The binder covers a patch of loops on the Rieske iron-sulfur subunit of the cytochrome bc1 complex, with hydrophobic, polar and charged side chains close together. Nobody has measured binding here: every structure and outcome comes from a prediction model.

Target: METVPTGSPTARRRTVLRGAALASVAGTGLAACSTDGDGGKTPATPTAPVDLGAETEVPKGGAKLYRDANVVVSRSEDGALKAFSTICTHAGCALNKLSGTTLTCPCHGSEFDARTGKVLQAPATEPLHTLSVEAKDGRIVAGPKA

Starting minibinder: DYFEDLLRDVRRNLRDIRDEEKYEILDMAYRYYEREYDRNRDALRRGGGPNLSRREYLEFRRDLEDFHRDVRREARRNR

Here is the predicted structure of the unmutated complex.
């Protein structure tokens, strides 16, 4: 008997009011996954190094949003890379739009500067979490700070 | 009104924050919550309504209460 209760998968309920459509990631592949929780759908800050691709994709003065990894990488005019988590500091929604260097959260409209991680628009009040980033063999690798 | 009292206390505590950058960020958030309250005043006073579900009410209440606590903490640190 002990059948799995069908009501356990309700990950949609928490953020569905605003960001559910944007979180329609196929993370429903619950293969053994996730021990719990609707993990595949809830974006999270990387906890290990991740290869984001060719460093030429982030030009000087520009930024690129890596939605699958929940990372934004920007490059200053002198070539230095910076990376930040794109998990909004207000309510944990994934920032889903980058226009120039401005990141926007779909849940309540917070905005952040991709170059510095600083808040540009409320209701968030804390900057984005800073990540480590480096170019290695022509590839951008980001991850938690050491 | 409970939310009005919270917003008023937030505004009062903002006066004690001397760090200009921190003040500006928190003041922006205060204005966000003030506008959300004004836009939804009747529903928020009743704990919900046709255009504001019970869940949305509880989220707003929790968010504003957390914000109020953060402002008070910051005001104590920057006196």

Binder helix 2 does most of the initial work. E21 forms a salt bridge with target K118, M28 rests on L120 and Q121, Y32 lies against P123, and Y33 hydrogen-bonds to H90. I25 and L26 meet T125, as does F67 from helix 3. The binder has 79 residues, so any higher number belongs to the target. Each round mutates the best design so far, which I call the template.

## Round 1: D70L

The D70L variant is predicted to bind better. D70, on helix 3, has no steady contact, whereas leucine packs against T125. The pose shifts and M28 leaves L120. The benefit may come from the added packing, from removing an acid near target E126, or both. This becomes the template.

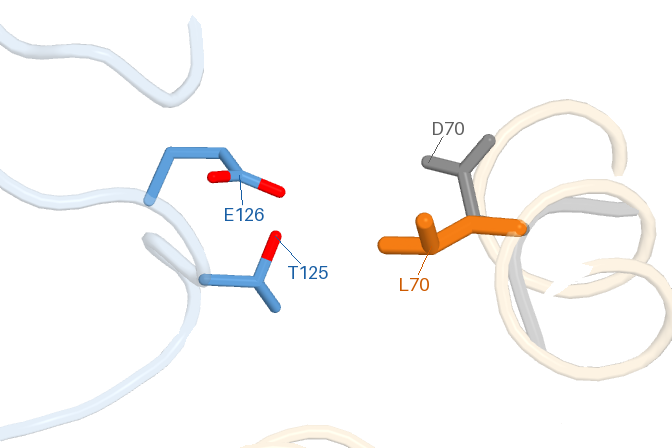
D70L by target T125 and E126, with the old side chain gray, the new one orange and target residues blue. These views use one predicted model apiece and draw its polar contacts as dashes; the description keeps to bonds found in a majority of the models.

## Round 2: E21D and M28W

For E21D with M28W, the predicted verdict is a large loss. The template's E21 pairs with K118, and M28 touches Q121 and A122, but the variant has no reliable pose. Aspartate may be too short or tryptophan too bulky; the pair can't be separated.

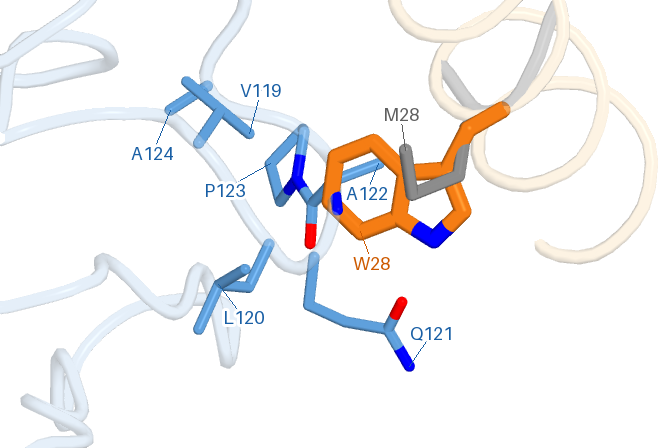
M28W overlaid on the earlier pose, beside target V119 through A124.

## Round 3: I25F

Following I25F, the binder is expected to hold the target far less tightly. Isoleucine sits against T125, and with phenylalanine the model cannot place the binder confidently. The ring probably needs more room than this spot offers.

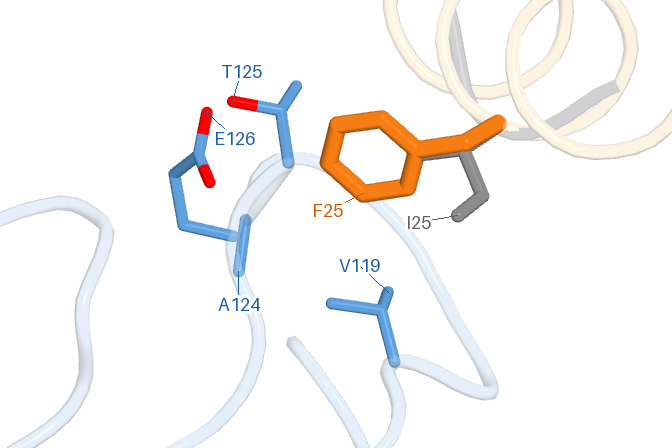
I25F overlaid on the earlier pose, near target V119 and A124 through E126.

## Round 4: L6I

For L6I, the model expects binding to hold about level. Neither side chain at this helix 1 position makes steady target contact, so the template stays.

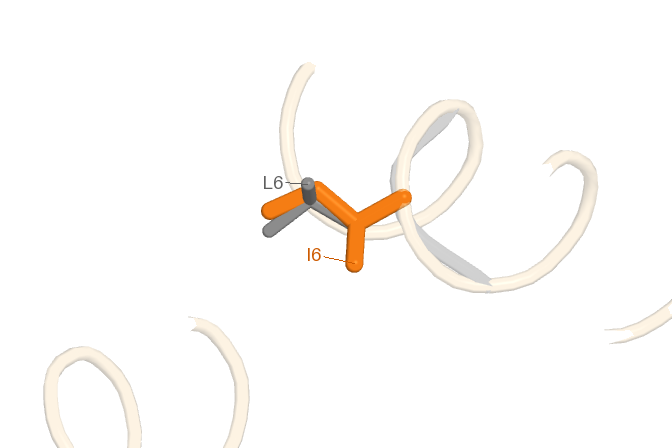
L6I with the old binder overlaid on the new pose and no target residue close enough to draw.

## Round 5: Y32H

All told, Y32H is predicted to bind much more weakly. Histidine still touches A122 and P123, but neighboring Y33 loses its hydrogen bond to H90. Aromatic rings pack well on proline, and a smaller, more polar ring may do that job less well.

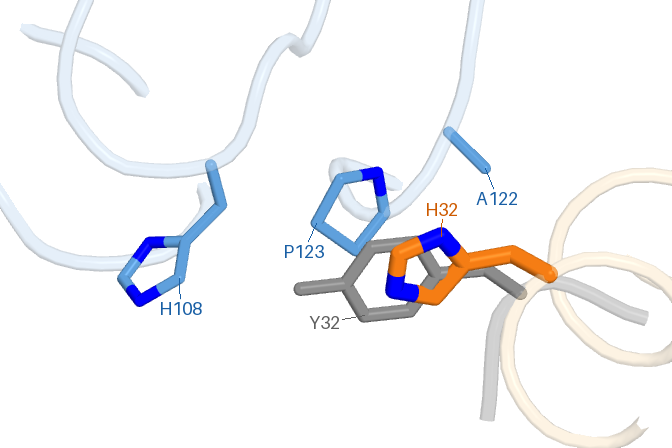
Y32H with target H108, A122 and P123.

## Round 6: L26I and L70V

The L26I and L70V variant has a far worse predicted interface. Both leucines pack on T125, while I26 loses steady contact and V70 only grazes T125 and E126. These beta-branched replacements likely lack leucine's reach. M28 regains L120 and binder R73 pairs with E126, without making up the loss.

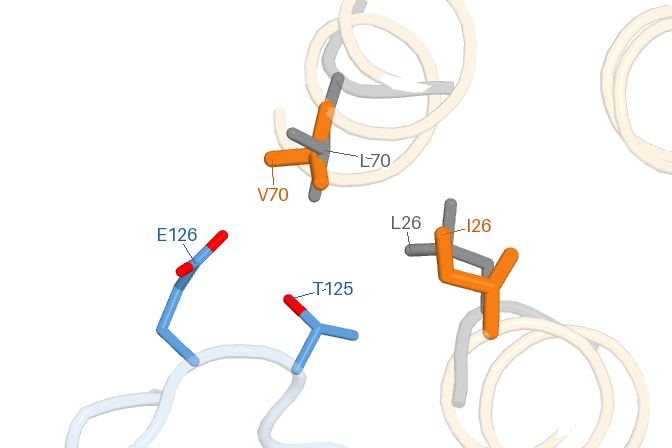
L70V and L26I around target T125 and E126.

## Round 7: I25W

I25W comes out as a large predicted loss. In place of isoleucine's contact with T125, there is no dependable pose. As with phenylalanine, crowding is the likely cause.

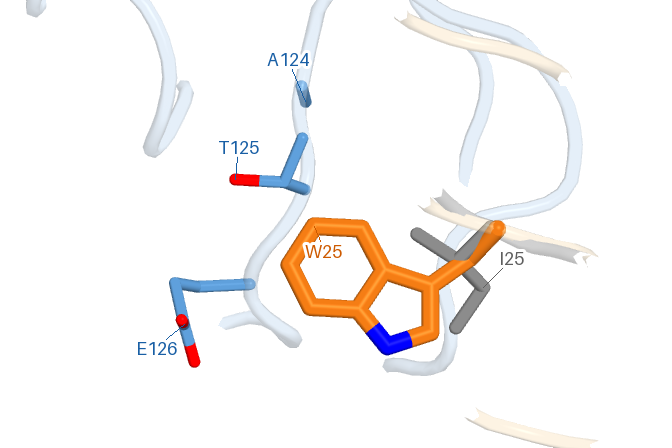
I25W overlaid on the earlier pose, by target A124, T125 and E126.

## Round 8: A29V and D63N

With A29V and D63N, the binder should bind far less tightly, according to the model. A29 lightly brushes A122, P123 and T125, and D63 brushes H90. The variant has no convincing pose. Valine might overfill a narrow gap, though D63's lost charge could also matter.

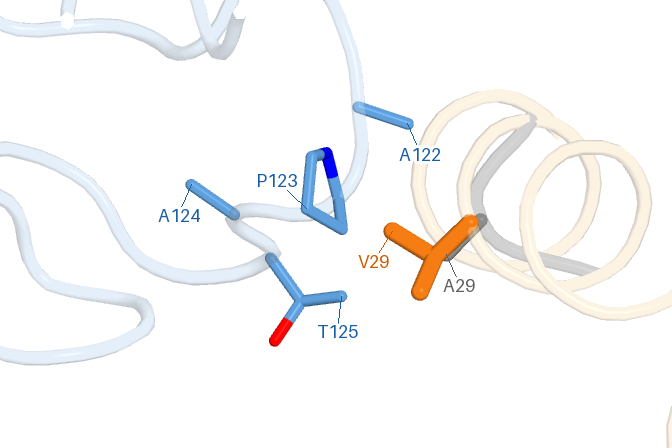
A29V overlaid on the earlier pose, facing target A122 through T125.

## Round 9: E21Q

For E21Q, binding is expected to fall. The K118 salt bridge disappears, glutamine finds no steady partner, and the pose shifts, returning M28 to L120. Since glutamine is about glutamate's size, the charge appears to be what counts.

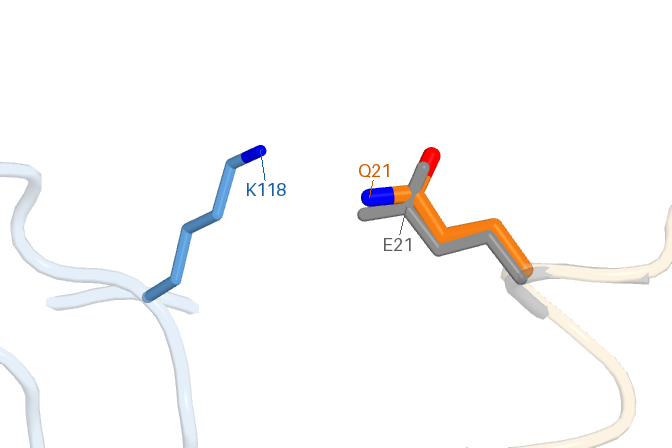
E21Q and target K118, with the old binder overlaid on the new pose.

## Round 10: I25L and L26M

Overall, I25L with L26M gives much weaker predicted binding. The pose moves, and position 25 trades T125 for V119, while M26 keeps leucine's contact with T125. Shape may matter as much as hydrophobicity here, but neither mutation is isolated. The template is still the D70L design.

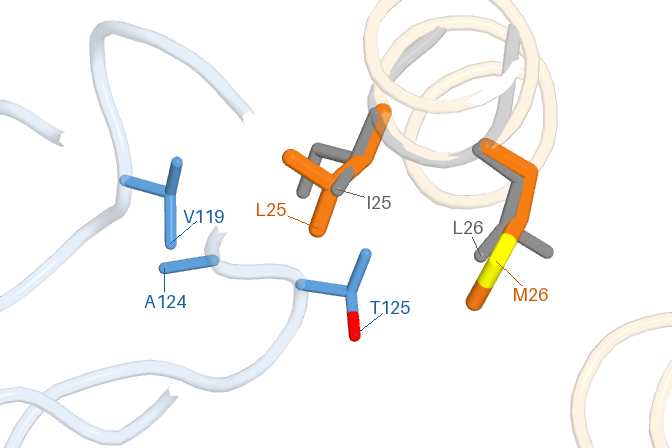
I25L and L26M near target V119, A124 and T125, with the old binder overlaid on the new pose.

## Round 11: D27Y and E59F

For D27Y with E59F, the modelled interface binds better. Position 27, on helix 2, has no steady contact before or after. E59, on helix 3, has none either, but F59 packs against H90 and H108, whose rings suit an aromatic partner. In the shifted pose, D63 packs on H90 and M28 swaps A122 for L120. F59 is the likelier contributor, though it isn't tested alone. Both mutations enter the template.

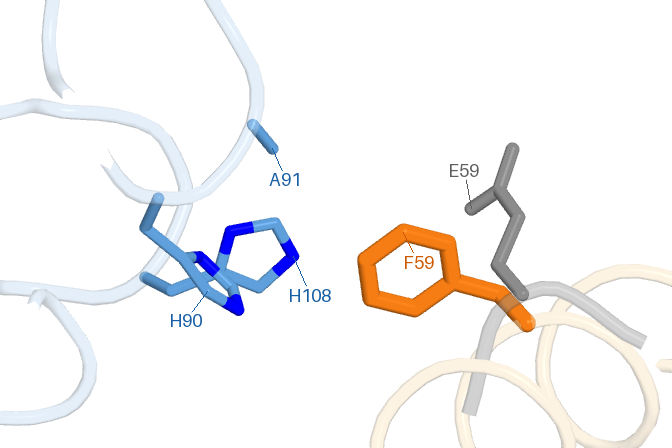
E59F with target H90, A91 and H108.

## Round 12: E34R

The predicted verdict on E34R is neutral. The pose shifts, but neither charge at this helix 2 position engages the target steadily. The template keeps E34.

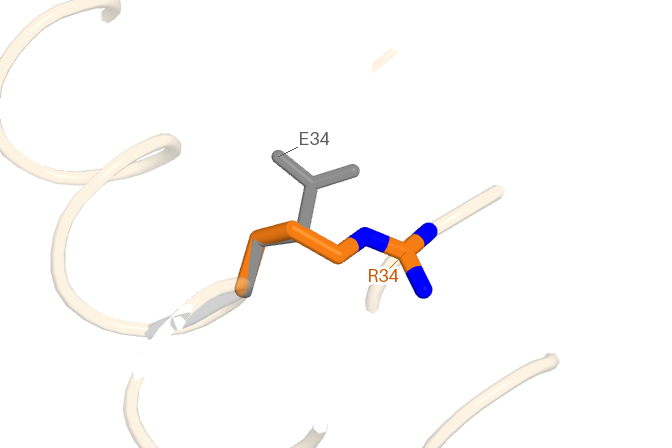
E34R with the old binder overlaid on the new pose and no target residue within drawing range.

## Round 13: E21R and I25Y

After E21R and I25Y, expect far looser binding. Arginine replaces the salt bridge with a positive charge close to K118, which probably repels. Tyrosine keeps T125 and adds V119, but the pose shifts, L70 leaves T125, and M28 trades L120 for A122. Either mutation could be responsible.

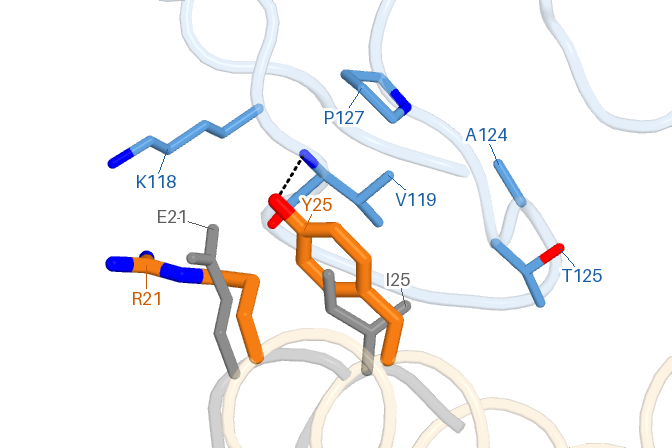
I25Y and E21R among target K118, V119, A124, T125 and P127.

## Round 14: K22R and L70K

For K22R with L70K, the model expects binding to rise. K22, on helix 2, only grazes E126, while arginine forms a salt bridge with it and hydrogen-bonds to the T125 backbone. Position 70 exchanges packing on T125 for another salt bridge to E126. Positive charge seems to suit this acidic spot, even though the shifted pose brings binder E74 near it. Both mutations carry forward.

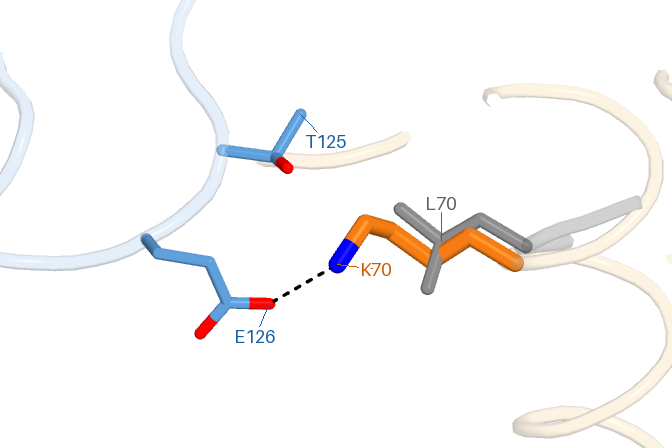
L70K beside target T125 and E126.

## Round 15: Y32L

All told, Y32L binds more weakly in the prediction. Leucine keeps the A122 and P123 contacts, but the pose shifts and F67 comes off T125. Together with Y32H, this suggests tyrosine's broad ring helps seat the rest of the interface.

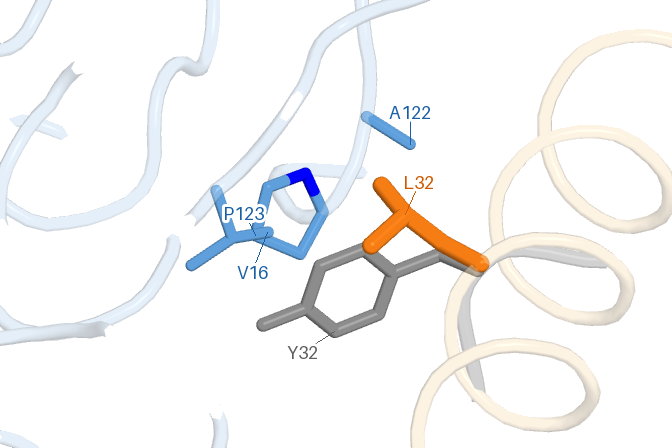
Y32L near target V16, A122 and P123, with the old binder overlaid on the new pose.

## Round 16: F59T and K70H

The F59T and K70H variant is predicted to bind far worse. Threonine gives up F59's packing on H90, A91 and H108, and D63 loses both its hydrogen bond and its packing with H90. H70 replaces the E126 salt bridge with a hydrogen bond and packing, and Y33 gains P123. Losing the histidine patch is a plausible cause, but position 70 changes too.

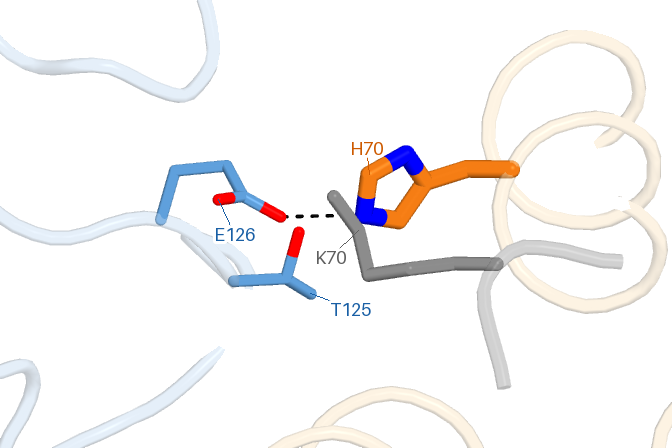
K70H with target T125 and E126.

## Round 17: K70N

K70N comes out about neutral in the model. The pose shifts, and asparagine has no steady contact where lysine pairs with E126. That salt bridge therefore looks dispensable, hinting that R22 matters more in round 14 and F59T in round 16. The template keeps K70.

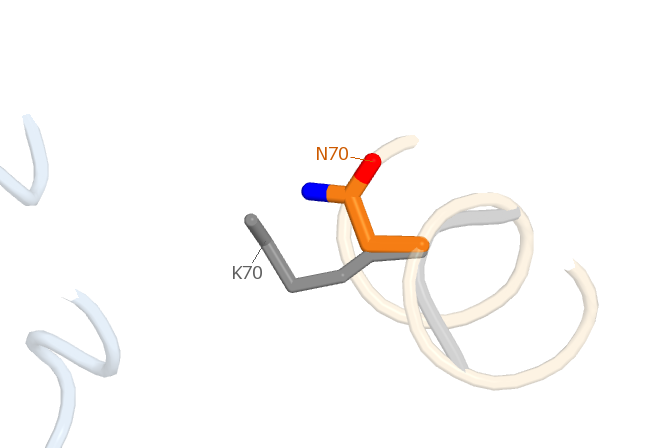
K70N with the old binder overlaid on the new pose and no target residue near enough to show.

## What the target wants

The best design is the round 14 template, carrying K22R, D27Y, E59F and D70K. Its modelled interface is confident, and its predicted binding is far better than the starting design's.

Final minibinder: DYFEDLLRDVRRNLRDIRDEERYEILYMAYRYYEREYDRNRDALRRGGGPNLSRREYLFFRRDLEDFHRKVRREARRNR

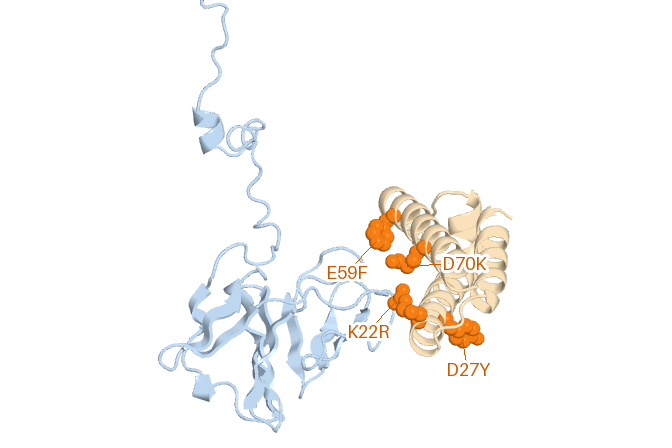
The final complex, with the target pale blue, the binder pale orange and side chains that differ from the start as orange spheres.

The predictions favor a snug hydrophobic center: binder I25, L26 and F67 around T125, M28 on L120 and Q121, and tyrosine at 32 over A122 and P123. At the edges, they favor glutamate at 21 for K118, arginine at 22 for E126 and the T125 backbone, and phenylalanine at 59 for H90, A91 and H108, with D63 hydrogen-bonding to H90. Support for R22 and F59 comes from paired mutations. Position 70 does better with leucine than aspartate, and once R22 is present, lysine and asparagine serve about equally.

The model argues against aromatic bulk at 25, histidine or leucine at 32, and removing the negative charge at 21. More tentatively, keep 29 small and avoid shortening the reach of 26.